# Shaping an antibody against FAM13B

The target is the human protein FAM13B, and the sequence used here may represent a single domain of it. The site in question lies on a helical part of its surface.

Target sequence: IPLDELQQGGHPDNEVPFIVRHVVDYIEEHGGLEQQGLFQVNGNAETVEWLRQRYDSGEEVDLVKEADVPSAISLLRFFLQELPEPVIPGSLHIHLMQLSQDYNNEDEFGRKLRFLLQQLPPVNYSLLKFLCRFLANVASHHEEIWSANSLAAVFGPDVFHIYTDVEDMKEQEIVSRIMAGLLENYYEFF

The binder is an antibody Fv, made of heavy and light variable domains.

Starting design: VH: QVQLVESGGGVVQPGRSLRLSCTASGFTFSSYGMHWVRQAPAKGLEWVATIWYDGSNKQYADSVKGRFTFSRDNSQDTLYLQLNSLRPEDTAVYYCARGDYYDSEWFSPYYFDYWGQGTMVTVSS VL: AIRMTQSPSSFSASTGDRVTITCRASQGISSYVAWYQQKSGKAPKFLIYAASTLQSGVPSRFSGSGSGTDFTLTINSLQSEDFATYYCQQYYSYPLTFGQGTRVEIT

Folding the sequences together gives this model.
Amino acid sequence: IPLDELQQGGHPDNEVPFIVRHVVDYIEEHGGLEQQGLFQVNGNAETVEWLRQRYDSGEEVDLVKEADVPSAISLLRFFLQELPEPVIPGSLHIHLMQLSQDYNNEDEFGRKLRFLLQQLPPVNYSLLKFLCRFLANVASHHEEIWSANSLAAVFGPDVFHIYTDVEDMKEQEIVSRIMAGLLENYYEFF
Amino acid sequence: QVQLVESGGGVVQPGRSLRLSCTASGFTFSSYGMHWVRQAPAKGLEWVATIWYDGSNKQYADSVKGRFTFSRDNSQDTLYLQLNSLRPEDTAVYYCARGDYYDSEWFSPYYFDYWGQGTMVTVSS
Amino acid sequence: AIRMTQSPSSFSASTGDRVTITCRASQGISSYVAWYQQKSGKAPKFLIYAASTLQSGVPSRFSGSGSGTDFTLTINSLQSEDFATYYCQQYYSYPLTFGQGTRVEIT
Repeated sequence: IPLDELQQGGHPDNEVPFIVRHVVDYIEEHGGLEQQGLFQVNGNAETVEWLRQRYDSGEEVDLVKEADVPSAISLLRFFLQELPEPVIPGSLHIHLMQLSQDYNNEDEFGRKLRFLLQQLPPVNYSLLKFLCRFLANVASHHEEIWSANSLAAVFGPDVFHIYTDVEDMKEQEIVSRIMAGLLENYYEFF
Repeated sequence: QVQLVESGGGVVQPGRSLRLSCTASGFTFSSYGMHWVRQAPAKGLEWVATIWYDGSNKQYADSVKGRFTFSRDNSQDTLYLQLNSLRPEDTAVYYCARGDYYDSEWFSPYYFDYWGQGTMVTVSS
Repeated sequence: AIRMTQSPSSFSASTGDRVTITCRASQGISSYVAWYQQKSGKAPKFLIYAASTLQSGVPSRFSGSGSGTDFTLTINSLQSEDFATYYCQQYYSYPLTFGQGTRVEIT
């Protein structure tokens, strides 16, 4: 289901899809930021699929009783992967390549990245901002285990729908570099 | 010197298919993104599709999405555009064009610095 | 999609004239504009990128300017080989789009 169909509310508190806010709040409230190996352990596949089906049907989900942190993370990633269009739409991918060309000019890179973010549909911007705040928070709690670069490598593909095969390695590097920049400089961009 | 040579155009009935080719020479083909741009008779230019230097990302105009498929063979320095379910409004000269330069440290902007001479596709009953 | 609107659609000029062609984007596109020249029956020829940067080999009588939404191509002393159709093109976002063209004709 497209993002704009999921976020028909217009209120600031409702600009992020409920499932995303619900899952991220759960992770942050239940010690998820302090767990070693946070993104290295997949949630139980049956649990994740069952929770997914309940969110899709509009059923009430009690994550405290029915999930754990790995399952919540898996559900978040699955949500990003299953969007009909990525959070950073394919129409804007031309800007990512242009940003890469300006990497040696930090001021120009920063200005162009902010300008790109302004071109996002409002619902996409809100979701990206929310996700990057969460990931930057994870990075700040686990600097020795989870760097911005490591988190960008995990979530970058999900945000862009650009996934690794042998022929895509340079593309993955660009995606990860841009994503890491957003996490490392969160307050400059959001 | 940079050369791009299109081939494969012709006259076909609506609903049929064609496969266009573009052979490149005079530059390091595998370092460049490539594009197809078309021009209907006595009309302006319309971007059709883009493919990244390694084939990993492809973008299509809405008017052709789902019907056209862009591919490249970097070992033969050749581009292909598969045109399926052709319609009369697809009638145009089809140009291949060179665009973005890529290496490990640098990309060029996305504009069309060299163009082929074009191949004519006519879709009529 | 970002609409690029050129004006005028055509006009007549003499050799030696100063010619100005404008291009307006339907939204801000920074300086991500290229200009092309196309003579009848031939492929387009690349002239300008980044709104104002001349491609190598393009005569200095050509210049470009603009940022945001309004862009201009200027030919300062029109030559006989400059009678052609000119196109602007944005490369800010997909789909890549061209203006409708401006034909420069002999008076």

Residues are numbered sequentially along each chain, without an antibody numbering scheme. All structures are computed, and the effect of each replacement is inferred from the predicted interface rather than measured. Each trial modifies the best design so far, called the template, and is compared with it.

## The heavy CDR3 loop and its neighbors

Q: The starting design has no reliable pose, so heavy Phe107 has no assignable contacts. What does heavy F107W do?

A: Predicted binding is greatly improved, and this design becomes the template. Heavy Trp107 lies against target Lys112 and Leu116 and makes a backbone hydrogen bond to that lysine. The larger ring probably covers the leucine and the lysine's hydrocarbon stem well enough to settle the loop.

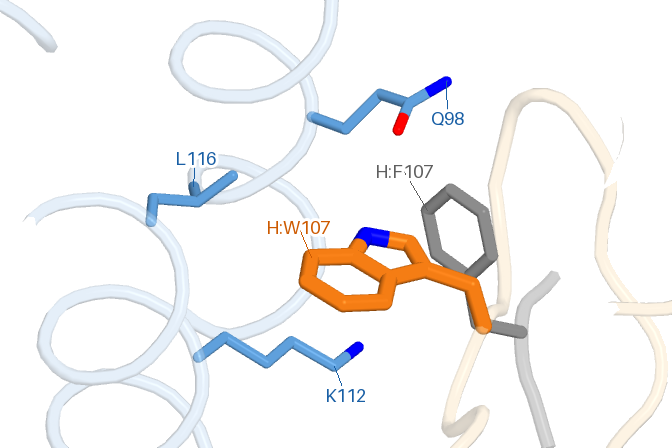
Heavy F107W beside target Gln98, Lys112 and Leu116, with the old side chain gray, the new one orange and target residues blue. Throughout, dashed lines are the polar contacts of just the one model drawn; a bond that most other predictions lack is treated as absent in the text.

Q: Heavy Ser104 makes a backbone hydrogen bond to target Gln101, while heavy Asp100 and Asp103 lack lasting contacts. What follows from heavy D100S, D103Y and S104E?

A: The design ranks far worse and is set aside. It has no dependable pose from which to read contacts. The loop's shape may be disturbed, but no single replacement can be blamed.

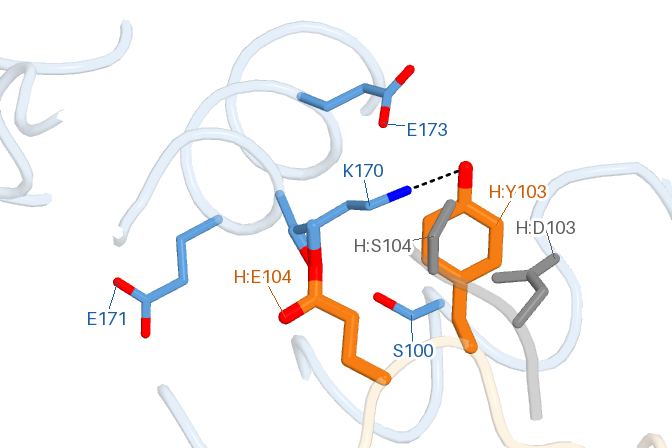
Heavy D103Y and S104E with target Ser100, Lys170, Glu171 and Glu173.

Q: Heavy Glu105 has a backbone hydrogen bond to target Gln101, and heavy Ser108 hydrogen-bonds to target Arg111. How do heavy E105D and S108A fare?

A: Predicted binding is reduced, so the template stays. Heavy Asp105 forms salt bridges with target Arg111 and Lys112 but approaches the like charge of target Glu108. Heavy Ala108 rests on target Lys112 and Phe115. Repulsion, along with packing lost by heavy Trp52, heavy Tyr110 and light Tyr91, may outweigh the gains.

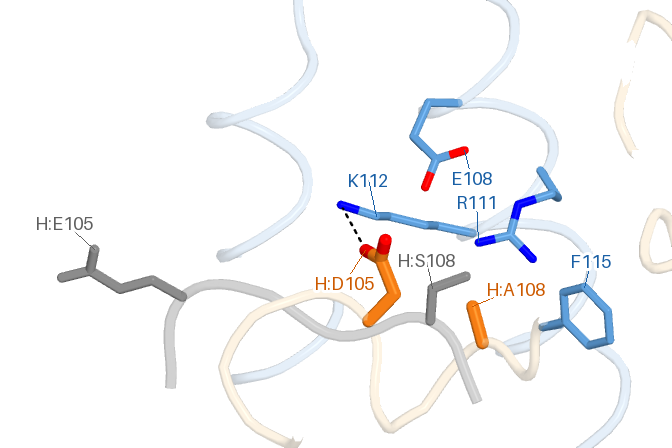
Heavy E105D and S108A with target Glu108, Arg111, Lys112 and Phe115.

Q: Heavy Asn57 meets target Gln119, heavy Trp107 covers target Lys112 and Leu116, and light Ser30 hydrogen-bonds to target Asp107. What happens with heavy N57D, heavy W107D and light S30K?

A: This combination ranks far worse and is dropped. Its placement on the target is uncertain. A small, charged aspartate is plausibly a poor substitute for a ring against leucine, although the other replacements may contribute.

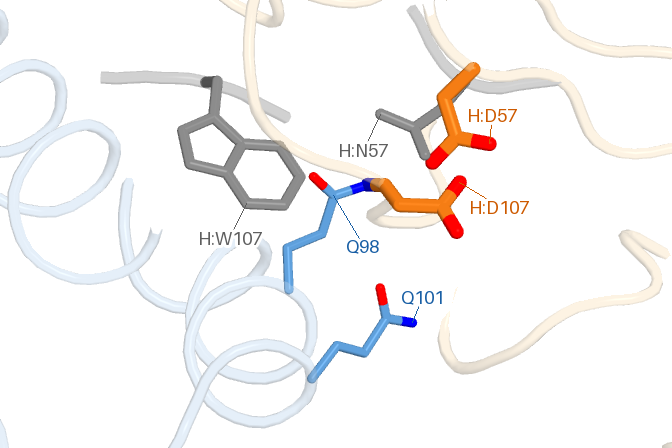
Heavy W107D and N57D with target Gln98 and Gln101.

Q: Heavy Asp100 has no regular target partner, whereas heavy Ser108 bonds to target Arg111. What comes of pairing heavy D100S with S108A?

A: Predicted binding is sharply reduced, and neither is kept. No reliable pose remains to explain why. Both remove polar groups that might support the loop in this template.

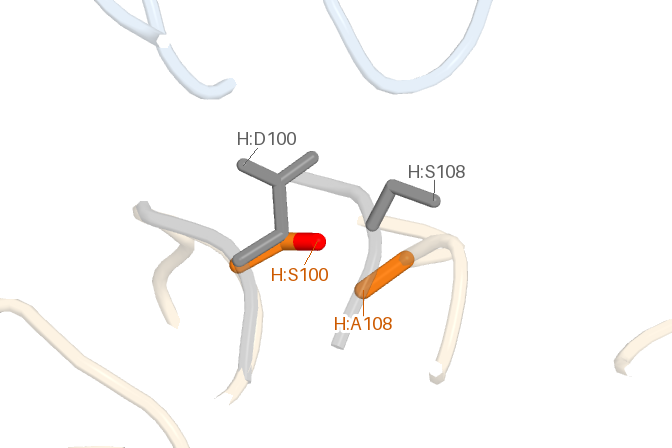
A close-up of heavy S108A and D100S.

## Around target Gln98 and Gln119

Q: Heavy Gly99 makes no consistent contact, and heavy Trp106 only grazes target Gln101. What is the effect of heavy G99D and W106Y?

A: The pair ranks better and joins the template. Heavy Tyr106 sits against target Ile94 and Gln98, while heavy Tyr102 now hydrogen-bonds to target Glu108 and leans on target Lys112. The smaller ring may fit this edge better, though heavy Asp99, which has no steady partner on the target, could help by shaping the loop.

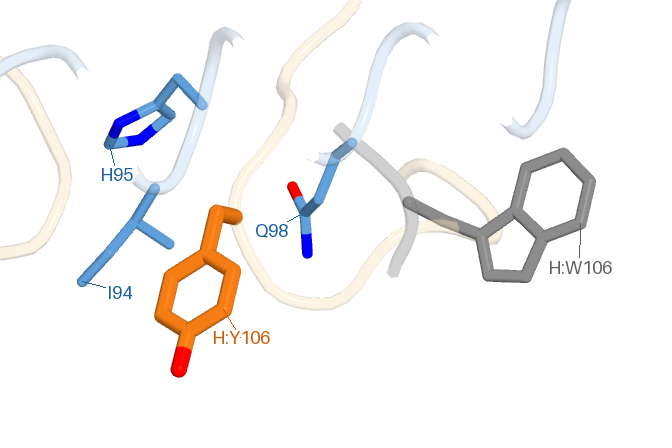
Heavy W106Y with target Ile94, His95 and Gln98.

Q: Heavy Glu105 now just brushes target Gln98. What does heavy E105D do alone?

A: Predicted binding is essentially unchanged, and the template keeps glutamate. Heavy Asp105 contacts target Gln98 and forms a salt bridge with target Lys112, but heavy Tyr102 loses its hold on target Glu108 and Lys112. These changes may cancel.

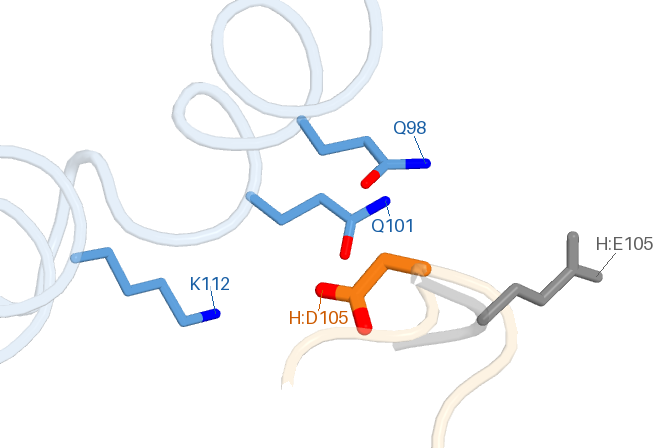
Heavy E105D with target Gln98, Gln101 and Lys112.

Q: In CDR2, heavy Asn57 lightly touches target Leu92 and Gln119. How does heavy N57Y compare?

A: It ranks far worse, so asparagine stays. The antibody no longer has a well-defined pose. A bulky ring may crowd this edge, though there are no contacts to confirm that.

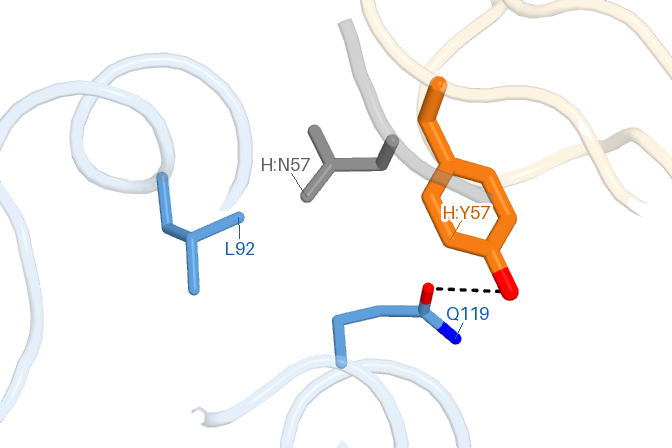
Heavy N57Y with target Leu92 and Gln119.

Q: Heavy Ser104 skims target Gln98 and Gln101, heavy Glu105 skims target Gln98, and heavy Ser108 now lacks a stable contact. What about heavy S104E, E105D and S108A together?

A: The design ranks about level with the template, which is retained. Heavy Glu104 and Asp105 make backbone hydrogen bonds to target Gln98, heavy Ala108 meets target Lys112, and heavy Trp107 gains contacts. Heavy Tyr102 again lets go of the target, perhaps offsetting these additions.

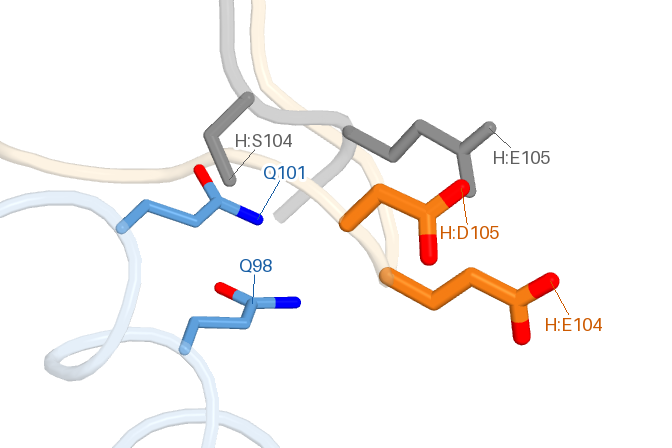
Heavy E105D and S104E with target Gln98 and Gln101.

## The loop beside target Glu108, Arg111 and Phe115

Q: With heavy Ser108 making no persistent contact, what does heavy S108A do by itself?

A: Predicted binding hardly moves, and the template stands. Heavy Ala108 only grazes target Arg111, Lys112 and Phe115, while neighboring contacts are both gained and lost. The serine hydroxyl seems dispensable here, with no clear benefit from removing it.

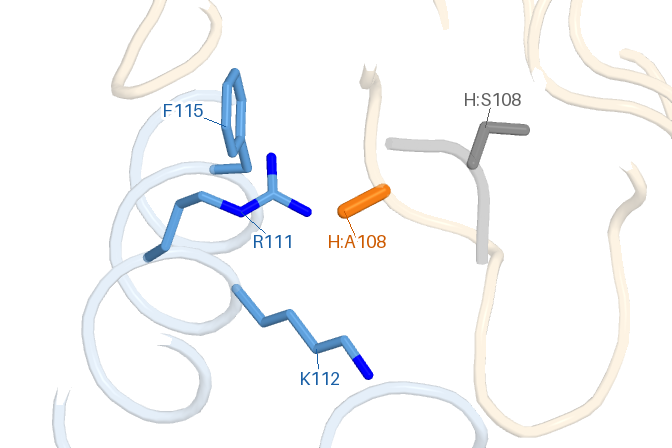
Heavy S108A with target Arg111, Lys112 and Phe115.

Q: Heavy Tyr102 engages target Glu108 and Lys112, while heavy Asp100, Asp103 and Tyr114 have no steady target partners. What results from heavy D100S, Y102G, D103Y and Y114I?

A: The set ranks slightly worse and is not adopted. None of the new residues holds a target contact, and heavy Trp107 loses its packing against target His95, Lys112 and Leu116. New hydrogen bonds from heavy Tyr106 to target Gln101 and from heavy Ser108 to target Arg111 may soften the loss.

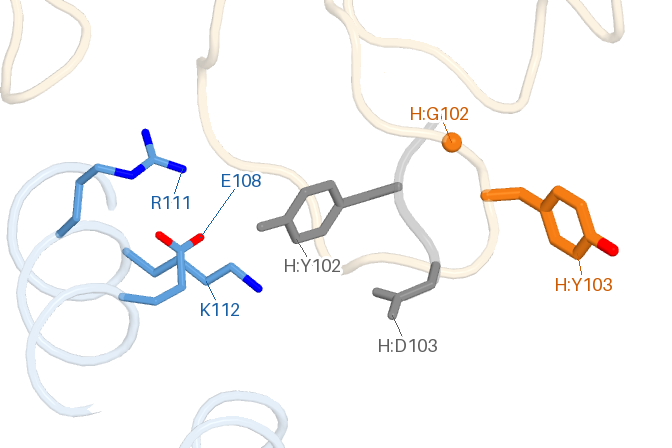
Heavy Y102G and D103Y with target Glu108, Arg111 and Lys112.

Q: Heavy Tyr101 and Ser108 lack lasting contacts, and heavy Glu105 scarcely reaches target Gln98. How do heavy Y101S, E105D and S108A fare?

A: Predicted binding is improved, and all three enter the template. Heavy Ala108 nestles against target Lys112 and Phe115, heavy Pro109 meets the same phenylalanine, and heavy Tyr110 hydrogen-bonds to target Glu108 and Arg111. Heavy Tyr102 disengages. Since heavy Ser101 and Asp105 make no steady contacts, the combination probably works by reseating the loop, and no one replacement can take the credit.

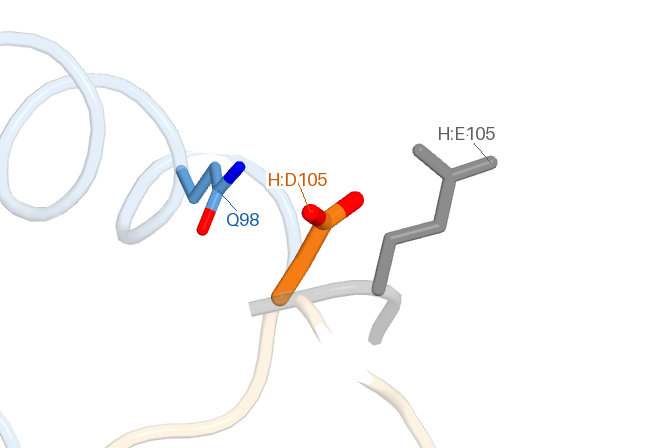
Heavy E105D with target Gln98.

Q: Heavy Tyr110 both hydrogen-bonds to and rests against target Glu108 and Arg111. What does heavy Y110W do?

A: The design ranks far worse, and tyrosine is kept. Heavy Trp110 lies on target Arg111 and Phe115 without those hydrogen bonds. Heavy Ala108 slips off target Lys112, and heavy Pro109 off target Phe115. The larger ring, lacking a hydroxyl, likely suits this charged spot poorly and displaces its neighbors.

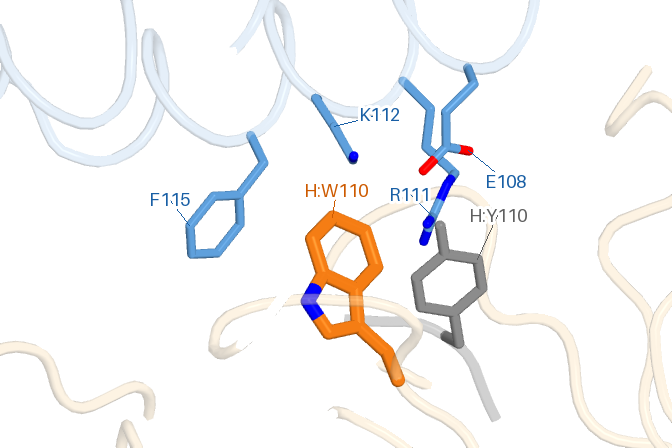
Heavy Y110W with target Glu108, Arg111, Lys112 and Phe115.

Q: Heavy Asp105 has no sustained target contact. What happens with heavy D105S?

A: Predicted binding is reduced, so aspartate remains. Heavy Ser105 also lacks a partner. Heavy Tyr106 gains hydrogen bonds, but heavy Trp107, Ala108 and Pro109 each lose packing. Because glutamate and aspartate ranked alike earlier, a negative charge here may help position the loop near the target's basic residues.

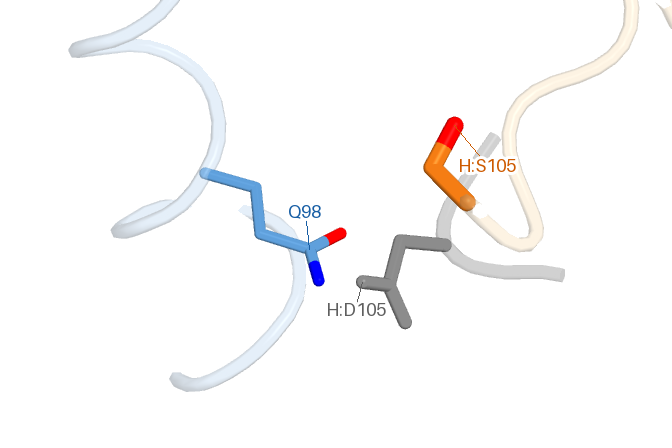
Heavy D105S with target Gln98.

## The whole interface

The best design carries heavy G99D, Y101S, E105D, W106Y, F107W and S108A, with the light chain unchanged. It ranks far better than the start, and its interface is predicted with moderate confidence.

Final design: VH: QVQLVESGGGVVQPGRSLRLSCTASGFTFSSYGMHWVRQAPAKGLEWVATIWYDGSNKQYADSVKGRFTFSRDNSQDTLYLQLNSLRPEDTAVYYCARDDSYDSDYWAPYYFDYWGQGTMVTVSS VL: AIRMTQSPSSFSASTGDRVTITCRASQGISSYVAWYQQKSGKAPKFLIYAASTLQSGVPSRFSGSGSGTDFTLTINSLQSEDFATYYCQQYYSYPLTFGQGTRVEIT

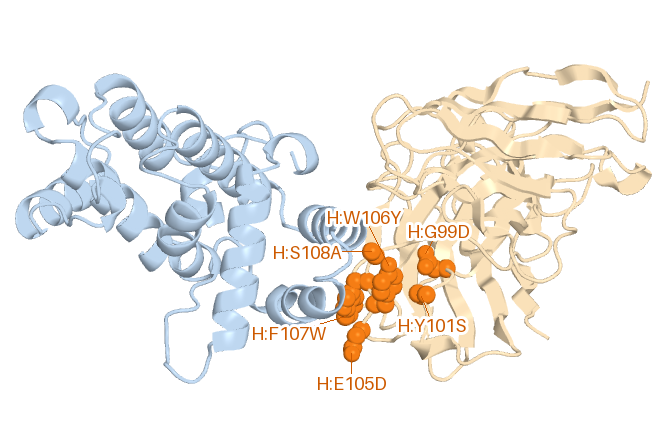
The final complex, with the target pale blue, the binder pale orange and side chains that differ from the start as orange spheres.

The predictions favor an interface built around heavy positions 107 to 110. Heavy 107 suits a large aromatic, with tryptophan covering target His95 and Leu116 and hydrogen-bonding to target Gln98. Compact heavy Ala108 and Pro109 fit against target Phe115, although the alanine brings no gain alone. Heavy 110 suits tyrosine, which offers both a ring and a hydroxyl to target Glu108 and Arg111. An acidic residue at heavy 105 appears to support this arrangement indirectly.

Heavy Trp52, Asn57 and Gln59 gather around target Gln119. Light Ser30 and Tyr32 hydrogen-bond to target Asp107, light Tyr91 and Tyr92 engage target Arg111 and Arg114 respectively, and light Tyr94 and Leu96 cover target Phe115. Most of these positions are never varied, so their preferences remain open.

The predictions disfavor tyrosine at heavy 57, tryptophan at heavy 110 and serine at heavy 105. Aspartate at heavy 107 and serine at heavy 100 also look best avoided, though both appear only in combination with other replacements.